Student: An arginine sits amid the binding site on this thioredoxin family protein from Bacillaceae, just past a pair of loop aspartates. The target sequence is: MIIKVLGDDMRQCHHLEENINAAVEQAGVAAVVERLNEEEDILKYEVKSTPAVVIDDQVVSSGKLLTVKELKDLF

The starting antibody Fv is: VH: EVQLVESGGGLVQPGGSLRLSCAASGYSIRYSETHWVRQAPGKGLEWVARVGNNDEGESYNQKFKGRFTLSVDNSKNTAYLQMNSLRAEDTAVYYCARDSFQWWGQGTLVTVSS VL: DIQMTQSPSSLSASVGDRVTITCRSSQSIDDEDGHASLHWYQQKPGKAPKLLIYTADVLNSGVPSRFSGSGSGTDFTLTISSLQPEDFATYFCSQDATNVPTFGQGTKVEIK

Predicted complex (target, then binder):
């Protein structure tokens, strides 16, 4: 499973990455988490706003700081 | 380089109106939130409003109930704060800021005085 | 709205001093995952605020390591371990745990 965090705001993306890592660990899933903060990369996904979360090339959230519980529900 | 530049401040009489502009560069405002925060002389910071280009739209500090209106022009990469029915206590430096307040403009002064 | 109260309102210090500023929120600003929605800013006269620390204790990129933050719930602290000439400024805490961000009244750090 490949999870991407889209955005350039350090606080929002750090918060999301921490919650994603916790959700991945608690769910026991194999995942690679990466950050995309360049505008060209963000535009490929046609998100409405950042920060955004992409799981296996599908945008699952935009403009939200998802909780650990919410992230586990998307796995 | 991410940069925000406010403009449109000035001297206005009580009851008057001003429109402030926040011109953004180095990013597209269409996928970000833009906030307005004000600071009266010698005072602290007060959040005024935010606008995003997501489904959640606009949010306002209730203190300004109906007097202030936000808008965005994506083609000019610019956000606007329309201020109506201005009062002396609205005298402040008005900043625009991006997302979680990592980037700020330098501010524009609004003086409301007869 | 959540009120943010800073202490002290001002202080005088010399270069090399250790400076401690506190911020108290009127209610807990921790989220369910343990992130405190508490942030610290530095503001110099005629300038916009500059983000120093976010989420209570995370140092923003490019901020010197003499700055540190701590706390949770309602009680938070900003520390400058050895004050430098460029650190004379006003410091603000803020919260965004709710839809209405609020800021502390500020702490002015002056040269003694």
């Amino acid at each position: 499973m490949i999870i991407k965090v889209l955005g350039d705001d350090m606080r929002q993306c750090h918060h999301l990455e921490e919650n994603i890592n916790a959700a991945v660990e608690q769910a026991g899933v194999a995942a690679v988490v990466e950050r995309l903060n360049e505008e060209e990369d963000i535009l490929k996904y046609e998100v409405k706003s950042t920060p955004a979360v992409v799981i296996d090339d599908q945008v699952v959230s935009s403009g939200k700081l998802l909780t650990v519980k919410e992230l586990k529900d998307l796995f | 380089e991410v940069q925000l530049v406010e403009s449109g401040g000035g001297l206005v009489q009580p009851g008057g109106s001003l429109r402030l502009s926040c011109a953004a560069s180095g990013y597209s405002i269409r996928y970000s939130e833009t906030h307005w925060v004000r600071q009266a002389p010698g005072k602290g910071l007060e959040w005024v409003a935010r606008v995003g280009n997501n489904d959640e739209g606009e949010s306002y500090n209730q203190k300004f109930k109906g007097r202030f209106t936000l808008s965005v022009d994506n083609s000019k990469n610019t956000a606007y704060l329309q201020m109506n029915s201005l009062r002396a206590e609205d005298t402040a430096v008005y900043y625009c800021a991006r997302d979680s307040f990592q980037w700020w403009g330098q501010g524009t002064l609004v003086t409301v005085s007869s | 709205d959540i009120q943010m109260t800073q202490s002290p309102s001002s202080l005088s210090a010399s270069v090399g001093d250790r400076v401690t500023i506190t911020c108290r929120s009127s209610q807990s600003i921790d989220d369910e995952d343990g992130h405190a929605s508490l942030h610290w800013y530095q503001q110099k006269p005629g300038k916009a605020p500059k983000l120093l620390i976010y989420t209570a204790d995370v140092l923003n990129s490019g901020v010197p390591s003499r700055f540190s933050g701590s706390g949770s719930g309602t009680d938070f602290t900003l520390t400058i371990s050895s004050l430098q000439p460029e650190d004379f400024a006003t410091y603000f805490c803020s919260q965004d745990a709710t839809n209405v961000p609020t800021f502390g009244q500020g702490t002015k750090v002056e040269i003694k």

Tutor: That arginine is R11. Target residues go unprefixed, while H: and L: mark the heavy and light chains, each numbered sequentially. Every structure and outcome here is a computed prediction, untested by experiment.

Student: The first trial pairs L:D33M with L:H35Y in CDR-L1. The aspartate hydrogen-bonds to N19 and the V68 backbone, the histidine to E18 and N19.

Tutor: It comes out far behind the starting design, our first reference, with no reliable predicted pose. Methionine cannot replicate those bonds and tyrosine may be too long, though either could be responsible.

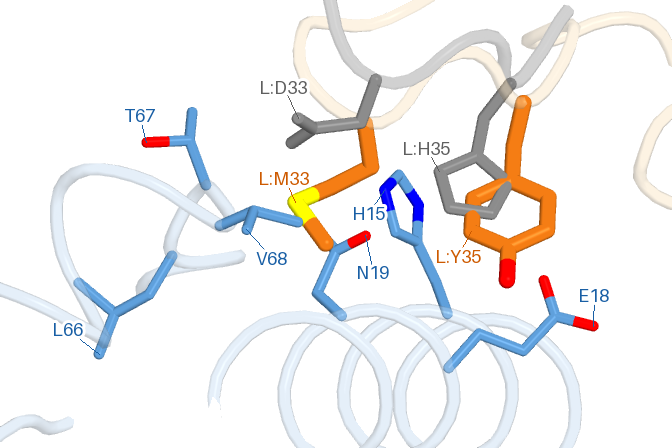
L:D33M and L:H35Y, overlaid on the earlier pose near H15, E18, N19 and V68, with old side chains gray, new ones orange and target residues blue. These views use one predicted model apiece and draw its polar contacts as dashes; the description keeps to bonds found in a majority of the models.

Student: What about H:N53D and H:W103F? The asparagine grazes K48, and the CDR-H3 tryptophan lies against D8 and D9.

Tutor: The predicted effect is strongly negative, and placement is uncertain. The smaller ring may cover those aspartates poorly.

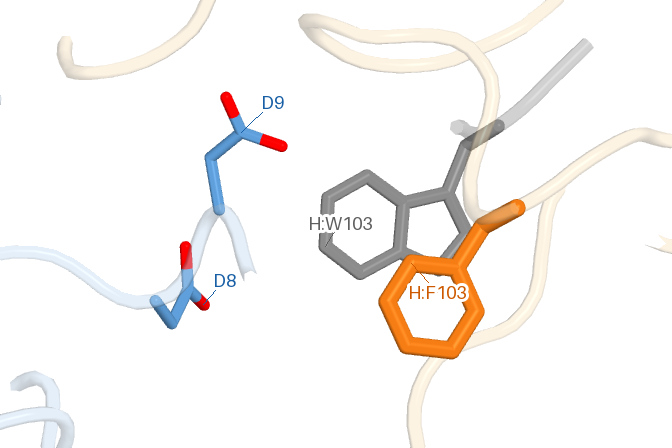
H:W103F beside D8 and D9.

Student: And H:D55V with L:D96M? H:D55 brushes K48, while L:D96 in CDR-L3 forms a salt bridge with R11.

Tutor: This scores far below the reference, without a trustworthy pose. Methionine may leave R11 short of a polar partner, but the valine could also contribute.

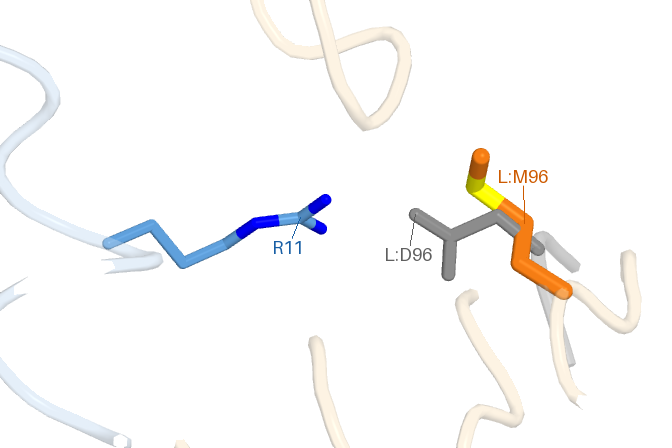
L:D96M beside R11.

Student: In CDR-H2, H:G52S comes with H:N54G. The glycine has no stable contact, and the asparagine skims S49 and G63.

Tutor: The pair comes out ahead in the prediction and becomes the reference. H:S52 makes no lasting contact and H:G54 only grazes K48. Elsewhere, H:Y31 gains packing on I42 and H:S28 loses its hydrogen bond to E39. The loop may settle differently, but contacts hardly explain the gain.

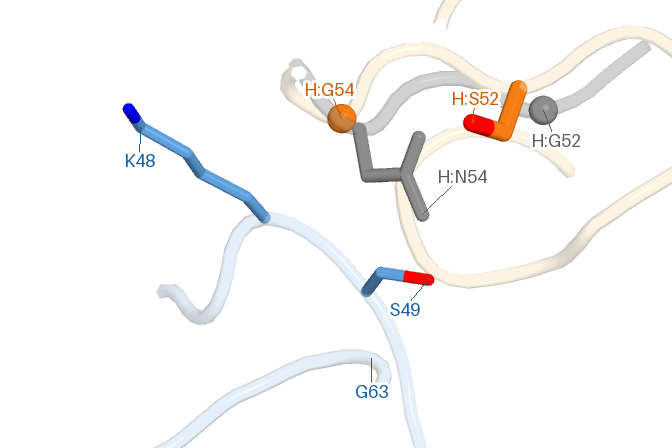
H:G52S and H:N54G near K48, S49 and G63.

Student: Next are H:Y31D and H:N53D. The CDR-H1 tyrosine rests on E39, I42, L43 and T50, with backbone bonds to T50, while the asparagine brushes K48.

Tutor: They are predicted to be very harmful, leaving no dependable pose. A carboxylate probably suits neither the hydrophobic patch nor E39, although H:N53D was also in an earlier losing trial.

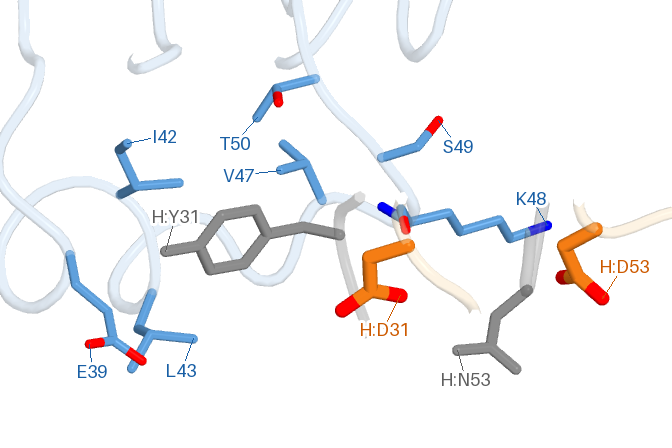
H:Y31D and H:N53D near E39, I42, L43, K48 and T50.

Student: What if that tyrosine changes through H:Y31L, alongside L:V58Y? The CDR-L2 valine leans on H14.

Tutor: This scores above the reference and replaces it. H:L31 gives up the ring's packing but keeps the T50 backbone bonds, and H:S28 regains E39. L:Y58 still meets H14 and adds a hydrogen bond to E18, a plausible but unisolated source of the gain.

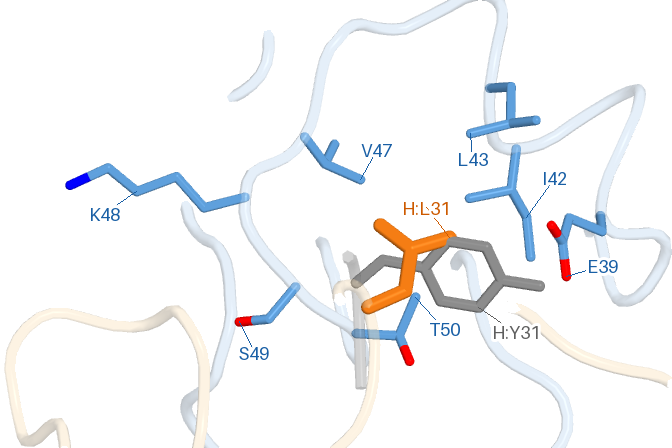
H:Y31L near E39, I42, L43 and T50.

Student: Then L:D31H and L:Y58N? The aspartate hydrogen-bonds to H15, and the tyrosine spans H14 and E18.

Tutor: They fall far behind in the prediction. L:H31 merely packs against H15, and L:N58 bonds to H14 but misses E18. L:E32 leaves T67 and L:D33 loses the V68 backbone, suggesting that CDR-L1 has shifted.

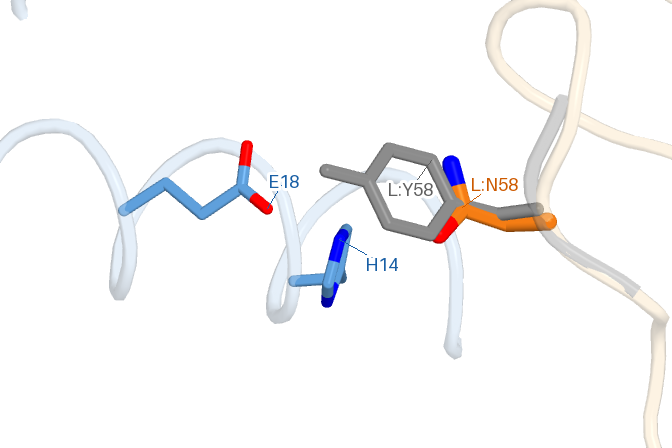
L:Y58N beside H14 and E18.

Student: Consider H:R30V, H:N53Y and L:Y54D. The arginine skims L43, V47 and K48, the asparagine skims K48, and the framework tyrosine lies across M10, R11 and H14.

Tutor: The effect is strongly negative, with no convincing pose predicted. Losing the broad ring is the likeliest cause, since aspartate cannot cover that surface even if it attracts R11.

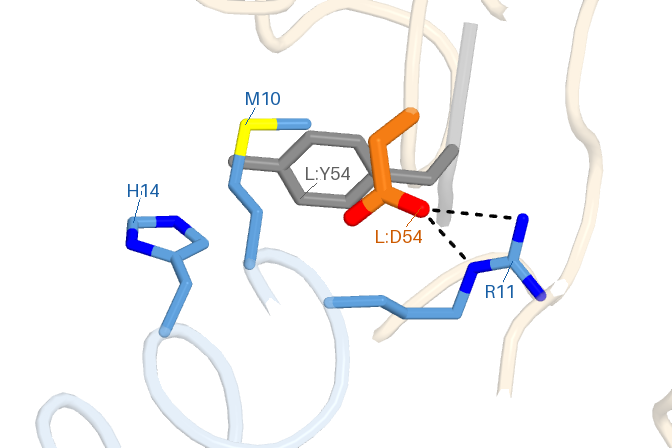
L:Y54D beside M10, R11 and H14.

Student: How about H:D99G, H:F101L and L:D96S? H:D99 sits near the like charges of D8 and D9, H:F101 has no steady contact, and L:D96 pairs with R11.

Tutor: Together they are predicted to be helpful and give the new reference. H:G99 just brushes D9 and Q12, H:L101 remains unengaged, and L:S96 hydrogen-bonds to R11, so that salt bridge is dispensable here. H:L31 gains contacts with L43 and S49, and H:S52 bonds to S49. Relief of charge repulsion probably contributes.

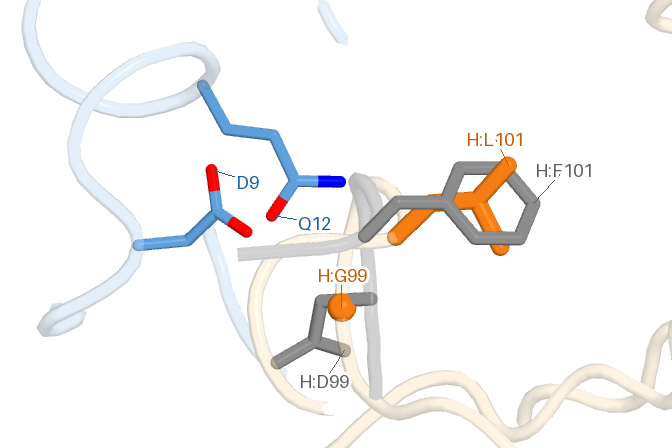
H:D99G and H:F101L near D9 and Q12.

Student: Now H:S28T, H:N53S and H:Q102D. The serine bonds to E39, the asparagine now packs against K48, and the glutamine rests on M10 and bonds to its backbone.

Tutor: The trial scores below the reference. Threonine keeps the E39 bonds, but H:S53 lets go of K48, and H:D102 trades M10 for a position near D9. That likely brings repulsion back.

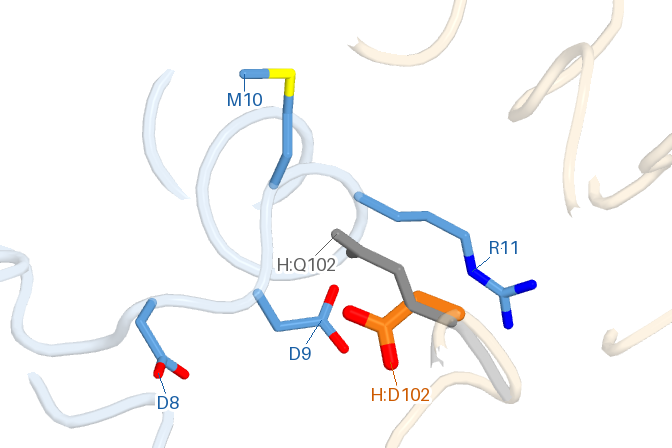
H:Q102D near D8, D9 and M10.

Student: And H:S52Q, H:G54E and H:Q102Y? The serine bonds to S49, the glycine skims S49, S62 and G63, and the glutamine holds M10.

Tutor: These come out far behind in the prediction. H:Q52 only packs on S49, H:E54 finds no partner, and H:Y102 leaves M10 for D9 and the D8 backbone. H:L31 loses its backbone pairing with T50, so the larger side chains may displace the heavy-chain loops.

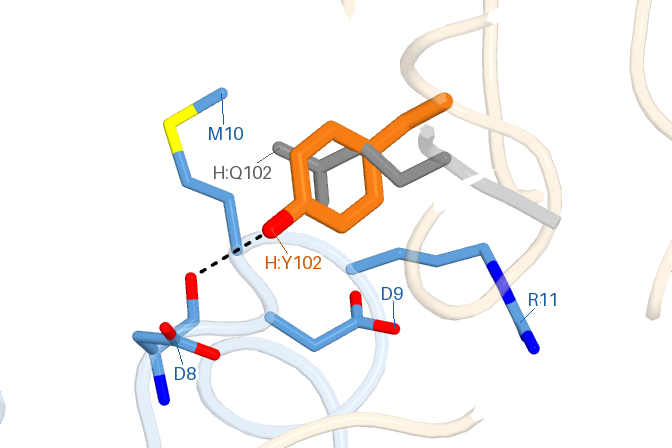
H:Q102Y near D8, D9 and M10.

Student: What of H:R30D with H:W103Y? The arginine lightly touches L43 and V47 through S49, and the tryptophan covers D8 and D9.

Tutor: The predicted effect is negative. H:D30 grazes K48 and S49, H:Y103 scarcely reaches D8, and H:Q102 loses its packing on M10. As with phenylalanine, the smaller ring may be insufficient, though neither was tested alone.

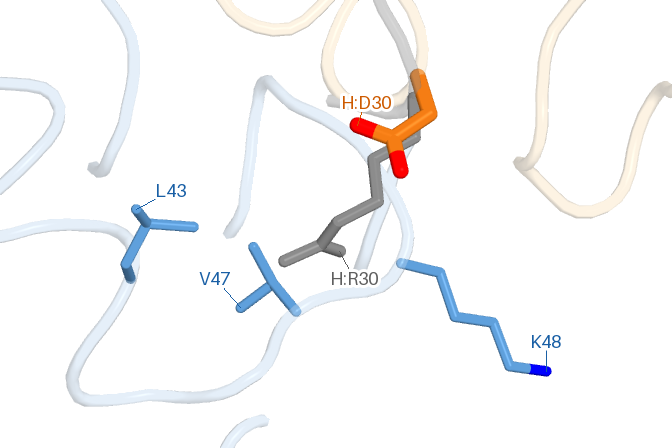
H:R30D near L43, V47 and K48.

Student: Take H:S100N, L:H35L and L:S96Q. H:S100 bonds to D9 and packs on R11 and Q12, L:H35 bonds to E18 and N19, and L:S96 bonds to R11.

Tutor: This combination scores far below the reference. L:Q96 still bonds to R11, but H:N100 swaps D9 for a backbone bond with R11, and L:L35 only packs on H15. The lost bonds to D9, E18 and N19 probably matter.

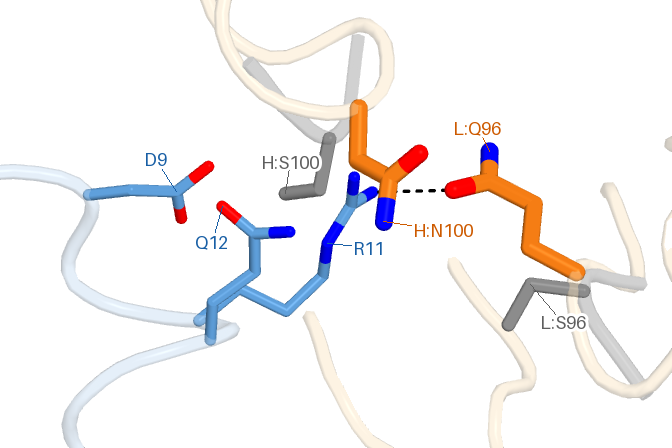
H:S100N and L:S96Q near D9, R11 and Q12.

Student: And H:E56D, H:Q102D and L:Y58R? The glutamate brushes G63, the glutamine holds M10, and the tyrosine contacts H14 and E18.

Tutor: They are predicted to be harmful. L:R58 keeps H14 and forms a salt bridge with E18, but H:D56 has no stable contact and H:D102 again approaches D9. That repulsion may outweigh any benefit from the arginine.

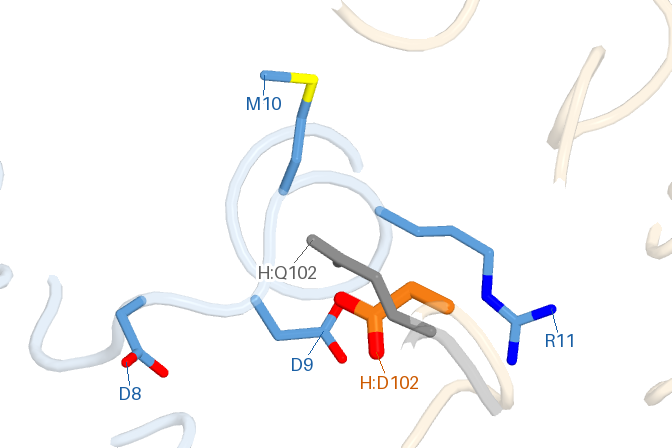
H:Q102D near D8, D9 and M10.

Student: What happens with H:Y27L and H:S28Q? The tyrosine grazes E39, and the serine bonds to it through both side chain and backbone.

Tutor: The pair comes out behind in the prediction. H:L27 packs on D8 and E39, and H:Q28 reaches L43 but keeps only the backbone bond to E39. H:L31 and H:S52 lose their bonds to S49. The added packing apparently fails to compensate.

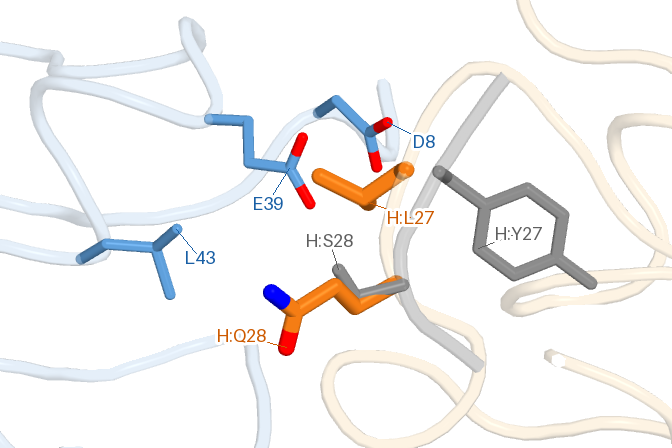
H:Y27L and H:S28Q near D8, E39 and L43.

Student: Which design is best overall?

Tutor: The one carrying H:Y31L, H:G52S, H:N54G, H:D99G, H:F101L, L:V58Y and L:D96S. It scores far above the start, with a confidently predicted interface. Its sequence is: VH: EVQLVESGGGLVQPGGSLRLSCAASGYSIRLSETHWVRQAPGKGLEWVARVSNGDEGESYNQKFKGRFTLSVDNSKNTAYLQMNSLRAEDTAVYYCARGSLQWWGQGTLVTVSS VL: DIQMTQSPSSLSASVGDRVTITCRSSQSIDDEDGHASLHWYQQKPGKAPKLLIYTADYLNSGVPSRFSGSGSGTDFTLTISSLQPEDFATYFCSQSATNVPTFGQGTKVEIK

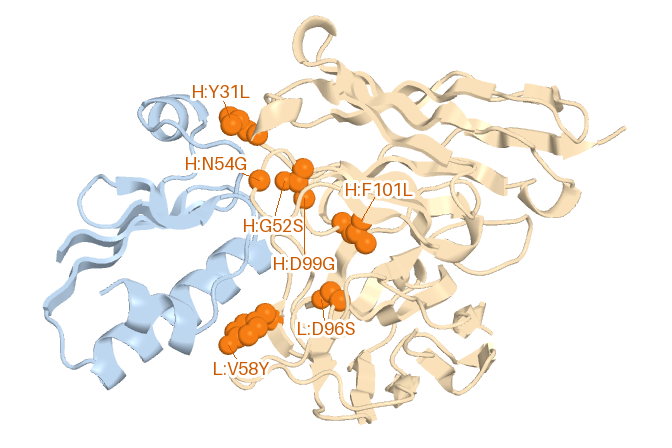
The final complex, with the target pale blue, the binder pale orange and side chains changed from the start as orange spheres.

Student: So what does this target want?

Tutor: Around D8, D9 and M10, the predictions favor the salt bridge from H:R98 to D8, a small hydroxyl at H:100, glutamine at H:102 and tryptophan at H:103. R11 suits a small polar partner at L:96 and the ring of L:Y54. Further along that helix, they favor tyrosine at L:58 and hydrogen bonding from L:D31, L:D33 and L:H35. From E39 to T50, they favor serine at H:28, an uncharged, hydrophobic residue at H:31 that keeps its backbone bonds, and small residues at H:52 and H:54.

Because substitutions came in groups, each preference is an inference. Still, the predictions argue against acids at H:99 or H:102, extra bulk in CDR-H2, and hydrophobic replacements for the polar partners of R11, E18 and N19.